# Mutations in a minibinder against a bacterial carboxymuconolactone decarboxylase-like domain-containing protein

Target sequence: MTSDLFNSDGYQDRQKWDLGAWPEMYDRLKELRMTVFTAEPGLQLNLMVFTIASQAAGCRHCTAHGAYGLANFGVPIAKVQALWEFADSPMFSPRERAALSFAAAAGSTPRSVTPEHHAELRSHFSDAEVRTLLSAASIAGFMNTYNDSLATVTDQASVDWASQYLAPLGWDVGKHVGQRHEQRLQGPPGT

Starting binder: RRKLDDAFLRFVKERLQRQAANRDDDDDDFDDFLLDDDNTDEFLESLEQWLDNFFFGDDDERN

In silico complex, binder last:
């Protein structure tokens, strides 16, 4: 089981099919992501929405990379670790909880966004900000599908960070490994 | 693989700086950081690199 979980056999085409092999699309997606993530309400909350939606969709690659990005862009590690307890943790404001509740619902399968999510968003965000949050969750959907489909190898910095700070919470890299990753133990069992 | 176009980066930078200048939380150190051109350039470079690290590279892949 462990060796099968980390075996890269069968994914030999993933570098060839990676979006990096399609420069025009890669550039447009990078522009889109830069535009969305830097818009109001701001990078930190936008990335939290991305990361929560990614975890809800089951993309281990995007969850680790998103969480590592949060830490790199100034979110305290304790708050990143508490992200999946956002509904009850005092580290999150009602405004943040509204966005993250939406993100969890938008990323889930089946999707579960409700009029109550809309009401909470409306009470805390401008129309422009809601469009940003919708877009950040939508970017997660795109990235989750693409990277999970390819079993994209998670970059070593994100794996090292997530192994230290997310694995105690149940994260593991799953199929997103190459030959080098097969030598690394992941922390607690994934969910 | 290519850096974002200079005109595009200038647009994003100007928007970020306008947002930082207009926020009500005067004590936000990150807003003060963004009002400096060199700091904002450095931030955008870091963000661009983070965006690229989701994918394999387009030239020389090392796994």
């Amino acid at each position: 089981m462990t060796s099968d979980l980390f075996n890269s056999d069968g994914y030999q085409d993933r570098q060839k099919w990676d979006l990096g092999a399609w420069p025009e699309m890669y550039d447009r997606l990078k522009e889109l992501r830069m535009t969305v993530f830097t818009a109001e309400p701001g990078l930190q909350l936008n990335l939290m929405v991305f990361t929560i939606a990614s975890q809800a969709a089951g993309c281990r690659h995007c969850t680790a990379h998103g969480a590592y990005g949060l830490a790199n862009f100034g979110v305290p590690i304790a708050k990143v670790q508490a992200l999946w307890e956002f509904a009850d943790s005092p580290m999150f404001s009602p405004r943040e909880r509204a966005a993250l509740s939406f993100a969890a619902a938008a990323g889930s399968t089946p999707r579960s966004v409700t009029p109550e999510h809309h009401a909470e968003l409306r009470s805390h965000f401008s129309d422009a900000e809601v469009r940003t949050l919708l877009s950040a969750a939508s970017i997660a959907g795109f990235m989750n599908t693409y990277n999970d489909s390819l079993a994209t190898v998670t970059d070593q910095a994100s794996v090292d960070w997530a192994s230290q700070y997310l694995a105690p919470l149940g994260w593991d890299v799953g199929k997103h490994v190459g030959q080098r990753h097969e030598q690394r133990l992941q922390g607690p069992p994934g969910t | 693989r290519r850096k974002l176009d200079d005109a595009f980066l200038r647009f994003v930078k100007e928007r970020l700086q306008r947002q930082a200048a207009n926020r009500d939380d005067d004590d936000d150190d990150f807003d003060d950081f963004l009002l400096d051109d060199d700091n904002t350039d450095e931030f955008l470079e870091s963000l661009e690199q983070w965006l690229d690290n989701f994918f394999f590279g387009d030239d020389d892949e090392r796994n």

All structures and outcomes here are computational predictions, not measurements.

## 1. p.Leu4Asp + p.Phe8Lys + p.Leu47Ile + p.Phe54Gln

This mutant ranks far lower than the starting design. Binder residues 4 and 8 leave target Met34, although Lys8 pairs with target Glu31, and Ile47 adds target Leu43. Gln54 hydrogen-bonds to target Arg33 but gives up target Phe50 and Cys62. The polar bonds probably cannot repay the lost hydrophobic burial.

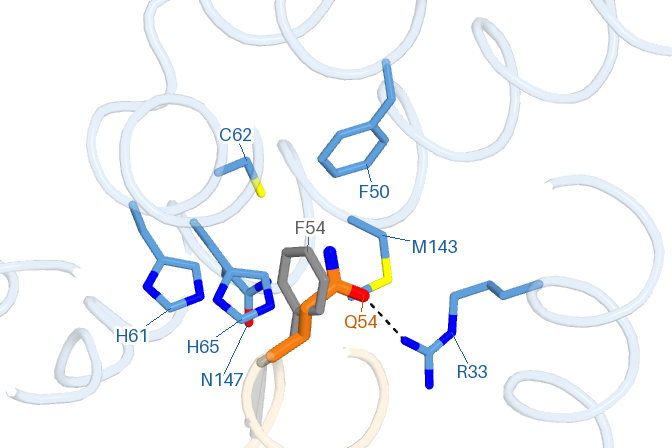
p.Phe54Gln near target Arg33, Phe50 and His65, with the old side chain gray, the new one orange and target residues blue. Here and below, any dashes link polar atoms that lie close in one sampled model; a bond that most other predictions lack is treated as absent in the text.

## 2. p.Leu4Arg + p.Leu44Glu

The pair scores far below the starting design, and no reliable complex emerges. Binder Leu4 originally lies against target Lys30, Glu31 and Met34, while Leu44 on helix 3 only grazes that methionine. Charges may be poorly tolerated around this nonpolar side chain.

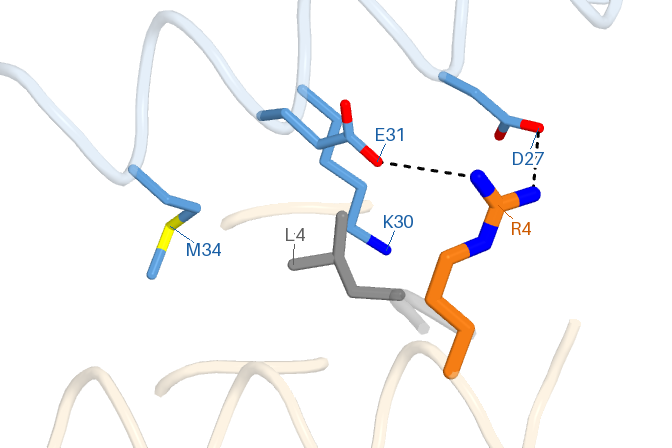
p.Leu4Arg beside target Lys30, Glu31 and Met34.

## 3. p.Trp50Ser + p.Phe56Val

Predicted binding is weaker. Binder Trp50 rests against target Phe37, Leu47, Gly69 and Phe73 and hydrogen-bonds to target His65; serine retains only Phe73. In the binder's tail, Val56 stays near target Asp18 but loses Arg14, Gln15, Thr152 and Val153. Either smaller side chain could leave too much surface uncovered.

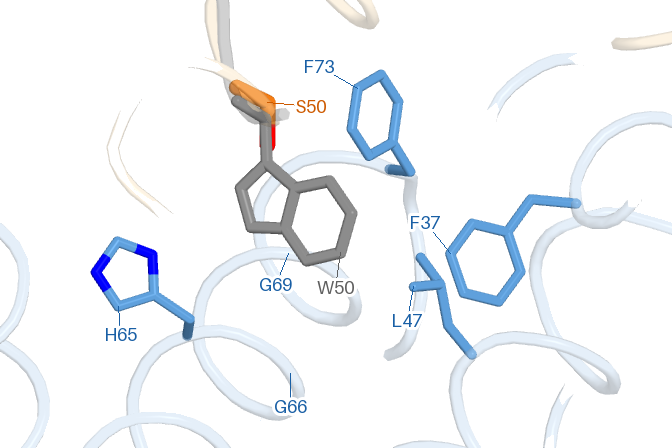
p.Trp50Ser among target Phe37, Leu47, His65 and Phe73.

## 4. p.Phe43Arg + p.Asp52Glu

The ranking is essentially unchanged. On binder helix 3, Arg43 abandons target Leu43 and Phe73, but binder Leu34 and Phe33 now reach them, perhaps compensating. Glu52 preserves the salt bridge to target Lys30 without the aspartate's hydrogen bond to target Tyr26. The starting design remains the working design.

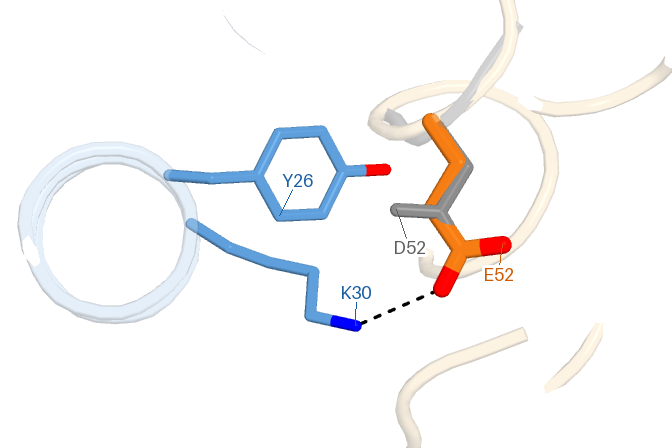
p.Asp52Glu near target Tyr26 and Lys30.

## 5. p.Leu4Tyr + p.Phe8Gln

These mutations are predicted to destabilize the complex substantially. Binder Tyr4 keeps target Met34 but loses Lys30 and Glu31, and Gln8 drops the phenylalanine's contacts with Glu31 and Met34. As with mutant 1, the result suggests that this stretch of target helix prefers close nonpolar packing.

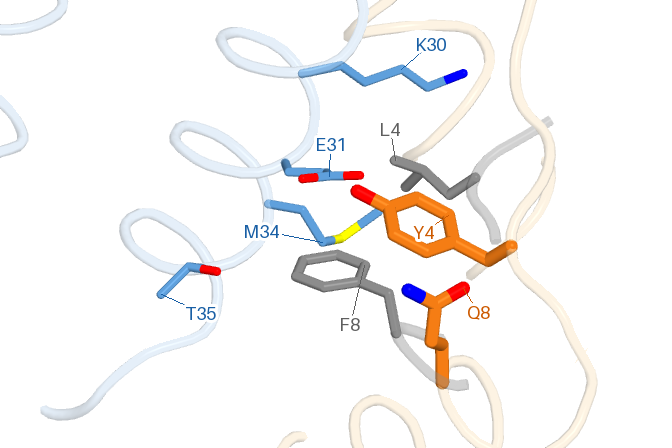
p.Leu4Tyr + p.Phe8Gln facing target Lys30, Glu31 and Met34.

## 6. p.Phe33Tyr + p.Leu47Phe

This mutant ranks higher and becomes the working design. Binder Phe47 keeps the leucine's contacts with target Met34 and Phe73 and extends to Phe37, Thr38 and Leu43, plausibly filling a hydrophobic hollow more completely. Residue 33 on helix 2 has no persistent target contact in either form, but nearby binder Phe30 gains target Leu43, Phe73 and Gly74, so both mutations may contribute.

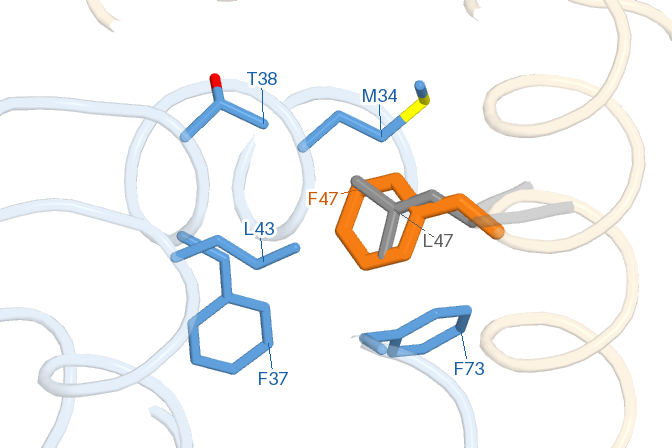
p.Leu47Phe among target Met34, Phe37, Thr38, Leu43 and Phe73.

## 7. p.Arg1Phe + p.Leu9Trp + p.Gln19Arg + p.Trp50Thr

The combination ranks much worse than the working design and cannot be placed confidently on the target. Binder Arg1 has no lasting contact to lose, but Leu9 normally touches target Met34, Gln19 bonds to the target Thr38 backbone, and Trp50 sits beside target His65. Loss of that indole and crowding at position 9 are both plausible causes.

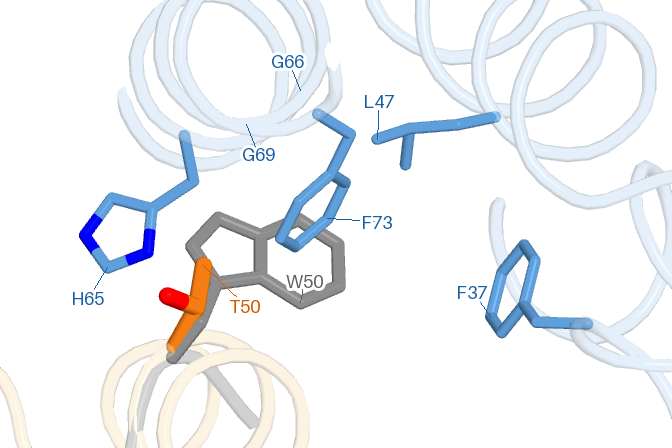
p.Trp50Thr near target Phe37, His65 and Phe73.

## 8. p.Phe56Asn + p.Asn63Lys

Predicted binding is about the same, and neither mutation is retained. Binder Asn56 keeps the backbone bond to target Asp18 and trades aromatic packing for a hydrogen bond to the target Val153 backbone. Lys63 loses only glancing contacts. The ring at 56 appears replaceable, which points toward Trp50 as the costlier loss in mutant 3.

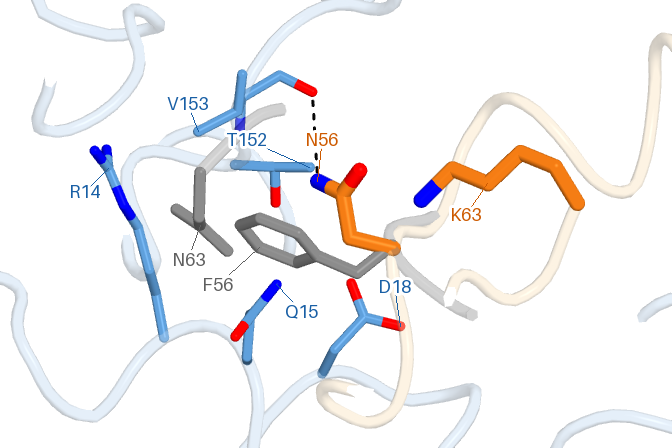
p.Phe56Asn + p.Asn63Lys near target Gln15, Asp18 and Val153.

## 9. p.Lys3Glu + p.Val12Ile + p.Asp31Met + p.Asn53Gly

Scoring above the working design, this mutant replaces it. On binder helix 1, the longer Ile12 reaches target Met34 as well as Thr38. Positions 3 and 31 stay away from the interface, and Gly53, like the asparagine, only brushes it. Binder Phe54 gains a backbone bond to target Asn147. Fuller packing at 12 may help, but the contribution of each mutation is unresolved.

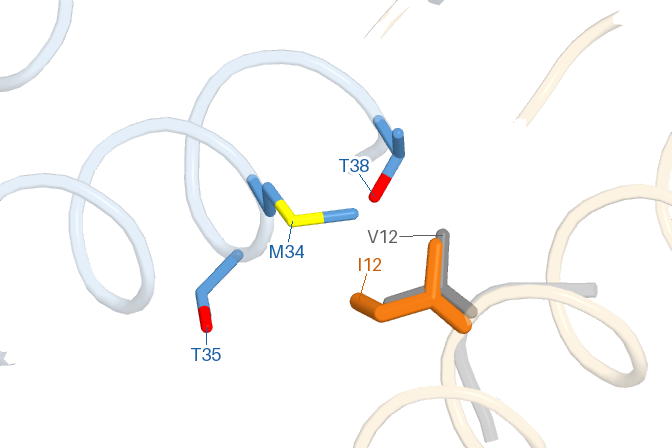
p.Val12Ile beside target Met34 and Thr38.

## 10. p.Trp50Tyr + p.Phe54Gln

This pair ranks lower. Binder Tyr50 preserves hydrogen bonding to target His65 but no longer reaches target Leu47. Gln54 again exchanges target Phe50 and Cys62 for a bond to Arg33, while binder Phe56 loses several partners. Hydrogen bonds seem a poor substitute for deep aromatic packing here.

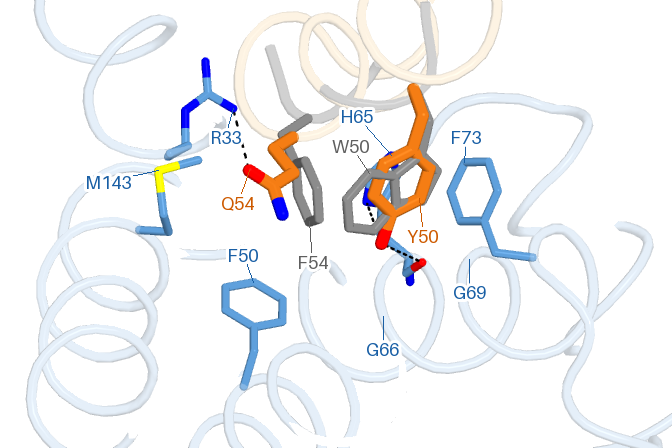
p.Trp50Tyr + p.Phe54Gln near target Arg33, Phe50, His65 and Phe73.

## 11. p.Arg2Ser + p.Gly57Asp

The mutant scores level with the working design and is set aside. Binder Ser2 adds a hydrogen bond to target Lys30. Asp57 loses the glycine's backbone bond to target Asp18, and binder Arg62 leaves target Val153. These peripheral changes may be minor or may cancel.

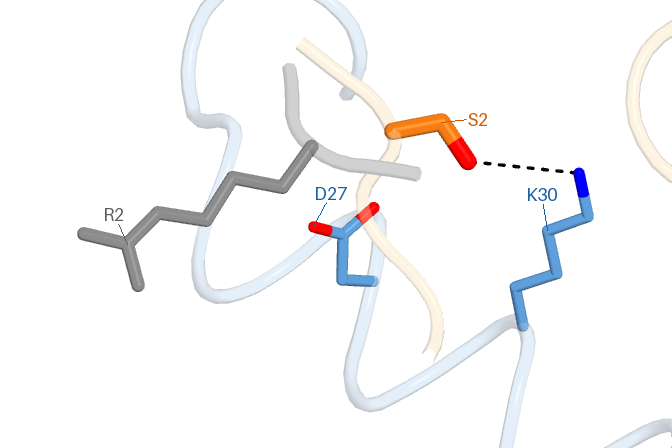
p.Arg2Ser near target Asp27 and Lys30.

## 12. p.Leu4Ile + p.Phe8Tyr + p.Gln19Tyr + p.Phe47Met

Predicted binding is far weaker. Binder Ile4 gains target Met34, whereas Tyr8 leaves it and hydrogen-bonds to target Thr35. Tyr19 shifts its bond from the target Thr38 backbone to that of Pro41, and Met47 also loses Thr38. Looser coverage of Met34 and Thr38 may contribute, though the contacts do not fully explain so large a drop.

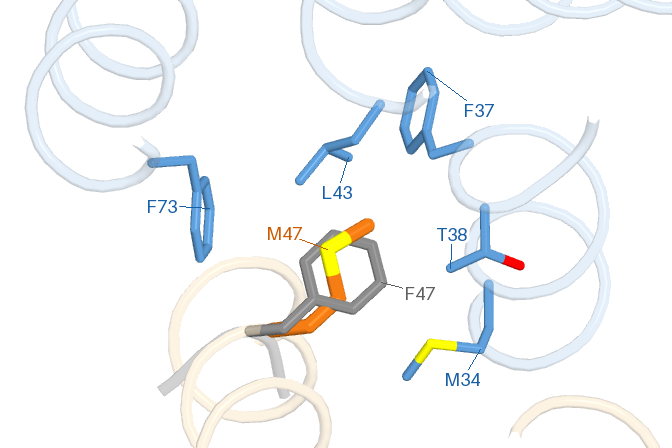
p.Phe47Met among target Met34, Phe37, Thr38, Leu43 and Phe73.

## 13. p.Glu42Arg + p.Asn63Gln

The mutant ranks alongside the working design, which stays in place. Position 42 on binder helix 3 makes no stable target contact with either charge. Terminal Gln63 turns a slight contact with target Gln15 into a hydrogen bond, probably too exposed to add much.

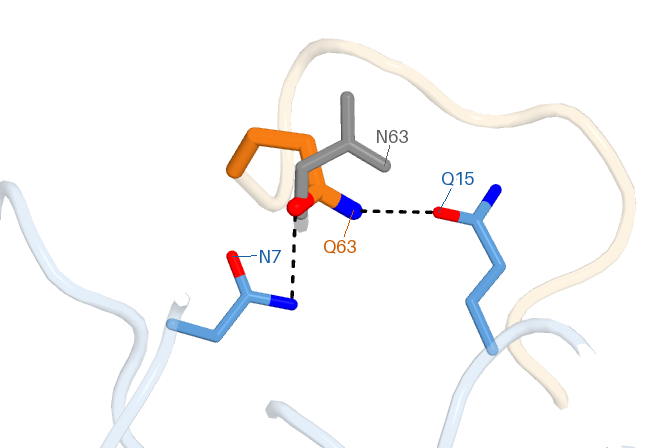
p.Asn63Gln near target Asn7 and Gln15.

## 14. p.Glu42Arg + p.Gly57Asp

Predicted stability hardly changes, and the pair is not adopted. Binder Arg42 remains outside the interface, while the tail again releases target Asp18 from position 57 and Val153 from position 62. With no new bond from Ser2 to offset them, these contacts appear dispensable.

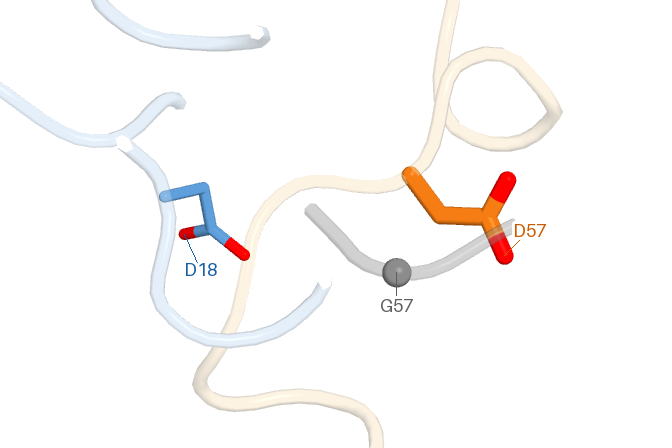
p.Gly57Asp near target Asp18.

## 15. p.Gly57Asp + p.Glu61Arg

This mutant scores about the same, leaving the working design unchanged. Binder Asp57 and Arg62 lose the same contacts as before, and residue 61 swaps a faint contact with target His181 for one with Gln15. The end of the tail seems largely indifferent to charge.

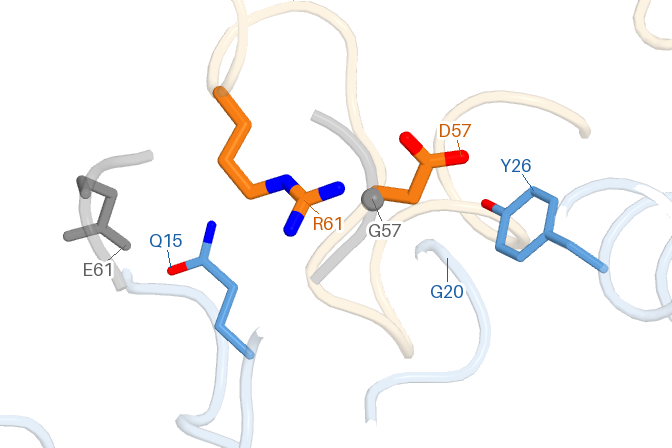
p.Gly57Asp + p.Glu61Arg near target Gln15, Gly20 and Tyr26, with the old binder superimposed on the new pose.

## 16. p.Phe30Ser + p.Phe47Leu + p.Phe54Tyr + p.Phe55Arg

The set ranks far below the working design. Binder Ser30 leaves target Leu43 and Phe73 for Gln44, and Leu47 retreats to target Met34 and Phe73. Tyr54 keeps the phenylalanine's packing but loses its backbone bonds. Arg55 retains only target Tyr26, giving up partners including Leu19, Leu29 and Met143. The combined loss of hydrophobic contact is the likely cause.

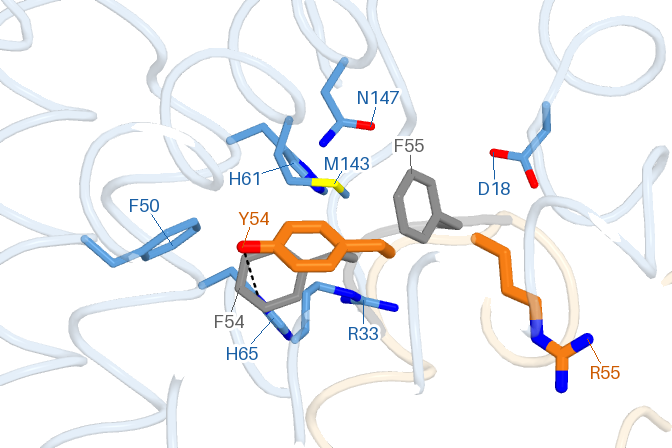
p.Phe54Tyr + p.Phe55Arg near target Asp18, Phe50, His65 and Met143.

## Final design and target preferences

The best design combines mutants 6 and 9, carrying p.Lys3Glu + p.Val12Ile + p.Asp31Met + p.Phe33Tyr + p.Leu47Phe + p.Asn53Gly. It ranks above the start, with a confidently predicted interface.

Final binder: RRELDDAFLRFIKERLQRQAANRDDDDDDFMDYLLDDDNTDEFLESFEQWLDGFFFGDDDERN

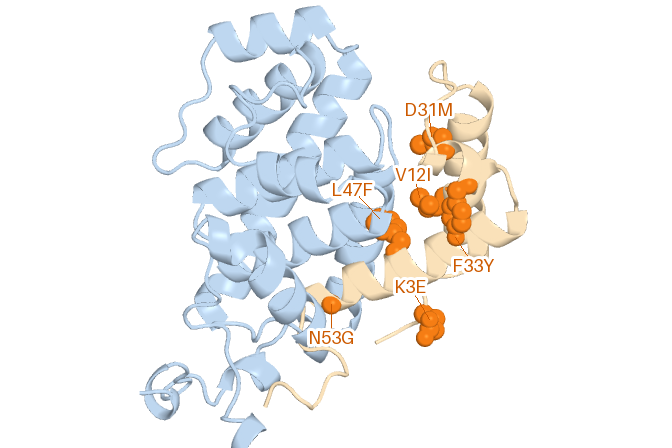
The final complex, with the target pale blue, the binder pale orange and side chains that differ from the start as orange spheres.

The predictions favor an aromatic core on binder helix 3 and the loop after it: Phe47 against target Met34, Phe37 and Leu43; Trp50 against target Leu47, His65 and Phe73; Phe54 against target Phe50, Cys62 and Met143; and Phe55 against target Leu19, Tyr26 and Leu29. They also favor nonpolar binder residues Leu4, Phe8, Leu9 and Ile12 along the target helix from Lys30 to Thr38. At the rim, binder Gln19 bonds to the target Thr38 backbone, and acidic residues at 48 and 52 complement target Lys30.

Binder positions 42, 43, 56, 57, 61 and 63 tolerate polar or charged replacements. Because mutations always come in groups, individual roles remain inferences. Overall, the predictions argue against shrinking the core aromatics, placing charges at binder positions 4 and 8, or trading buried nonpolar contact for extra hydrogen bonds.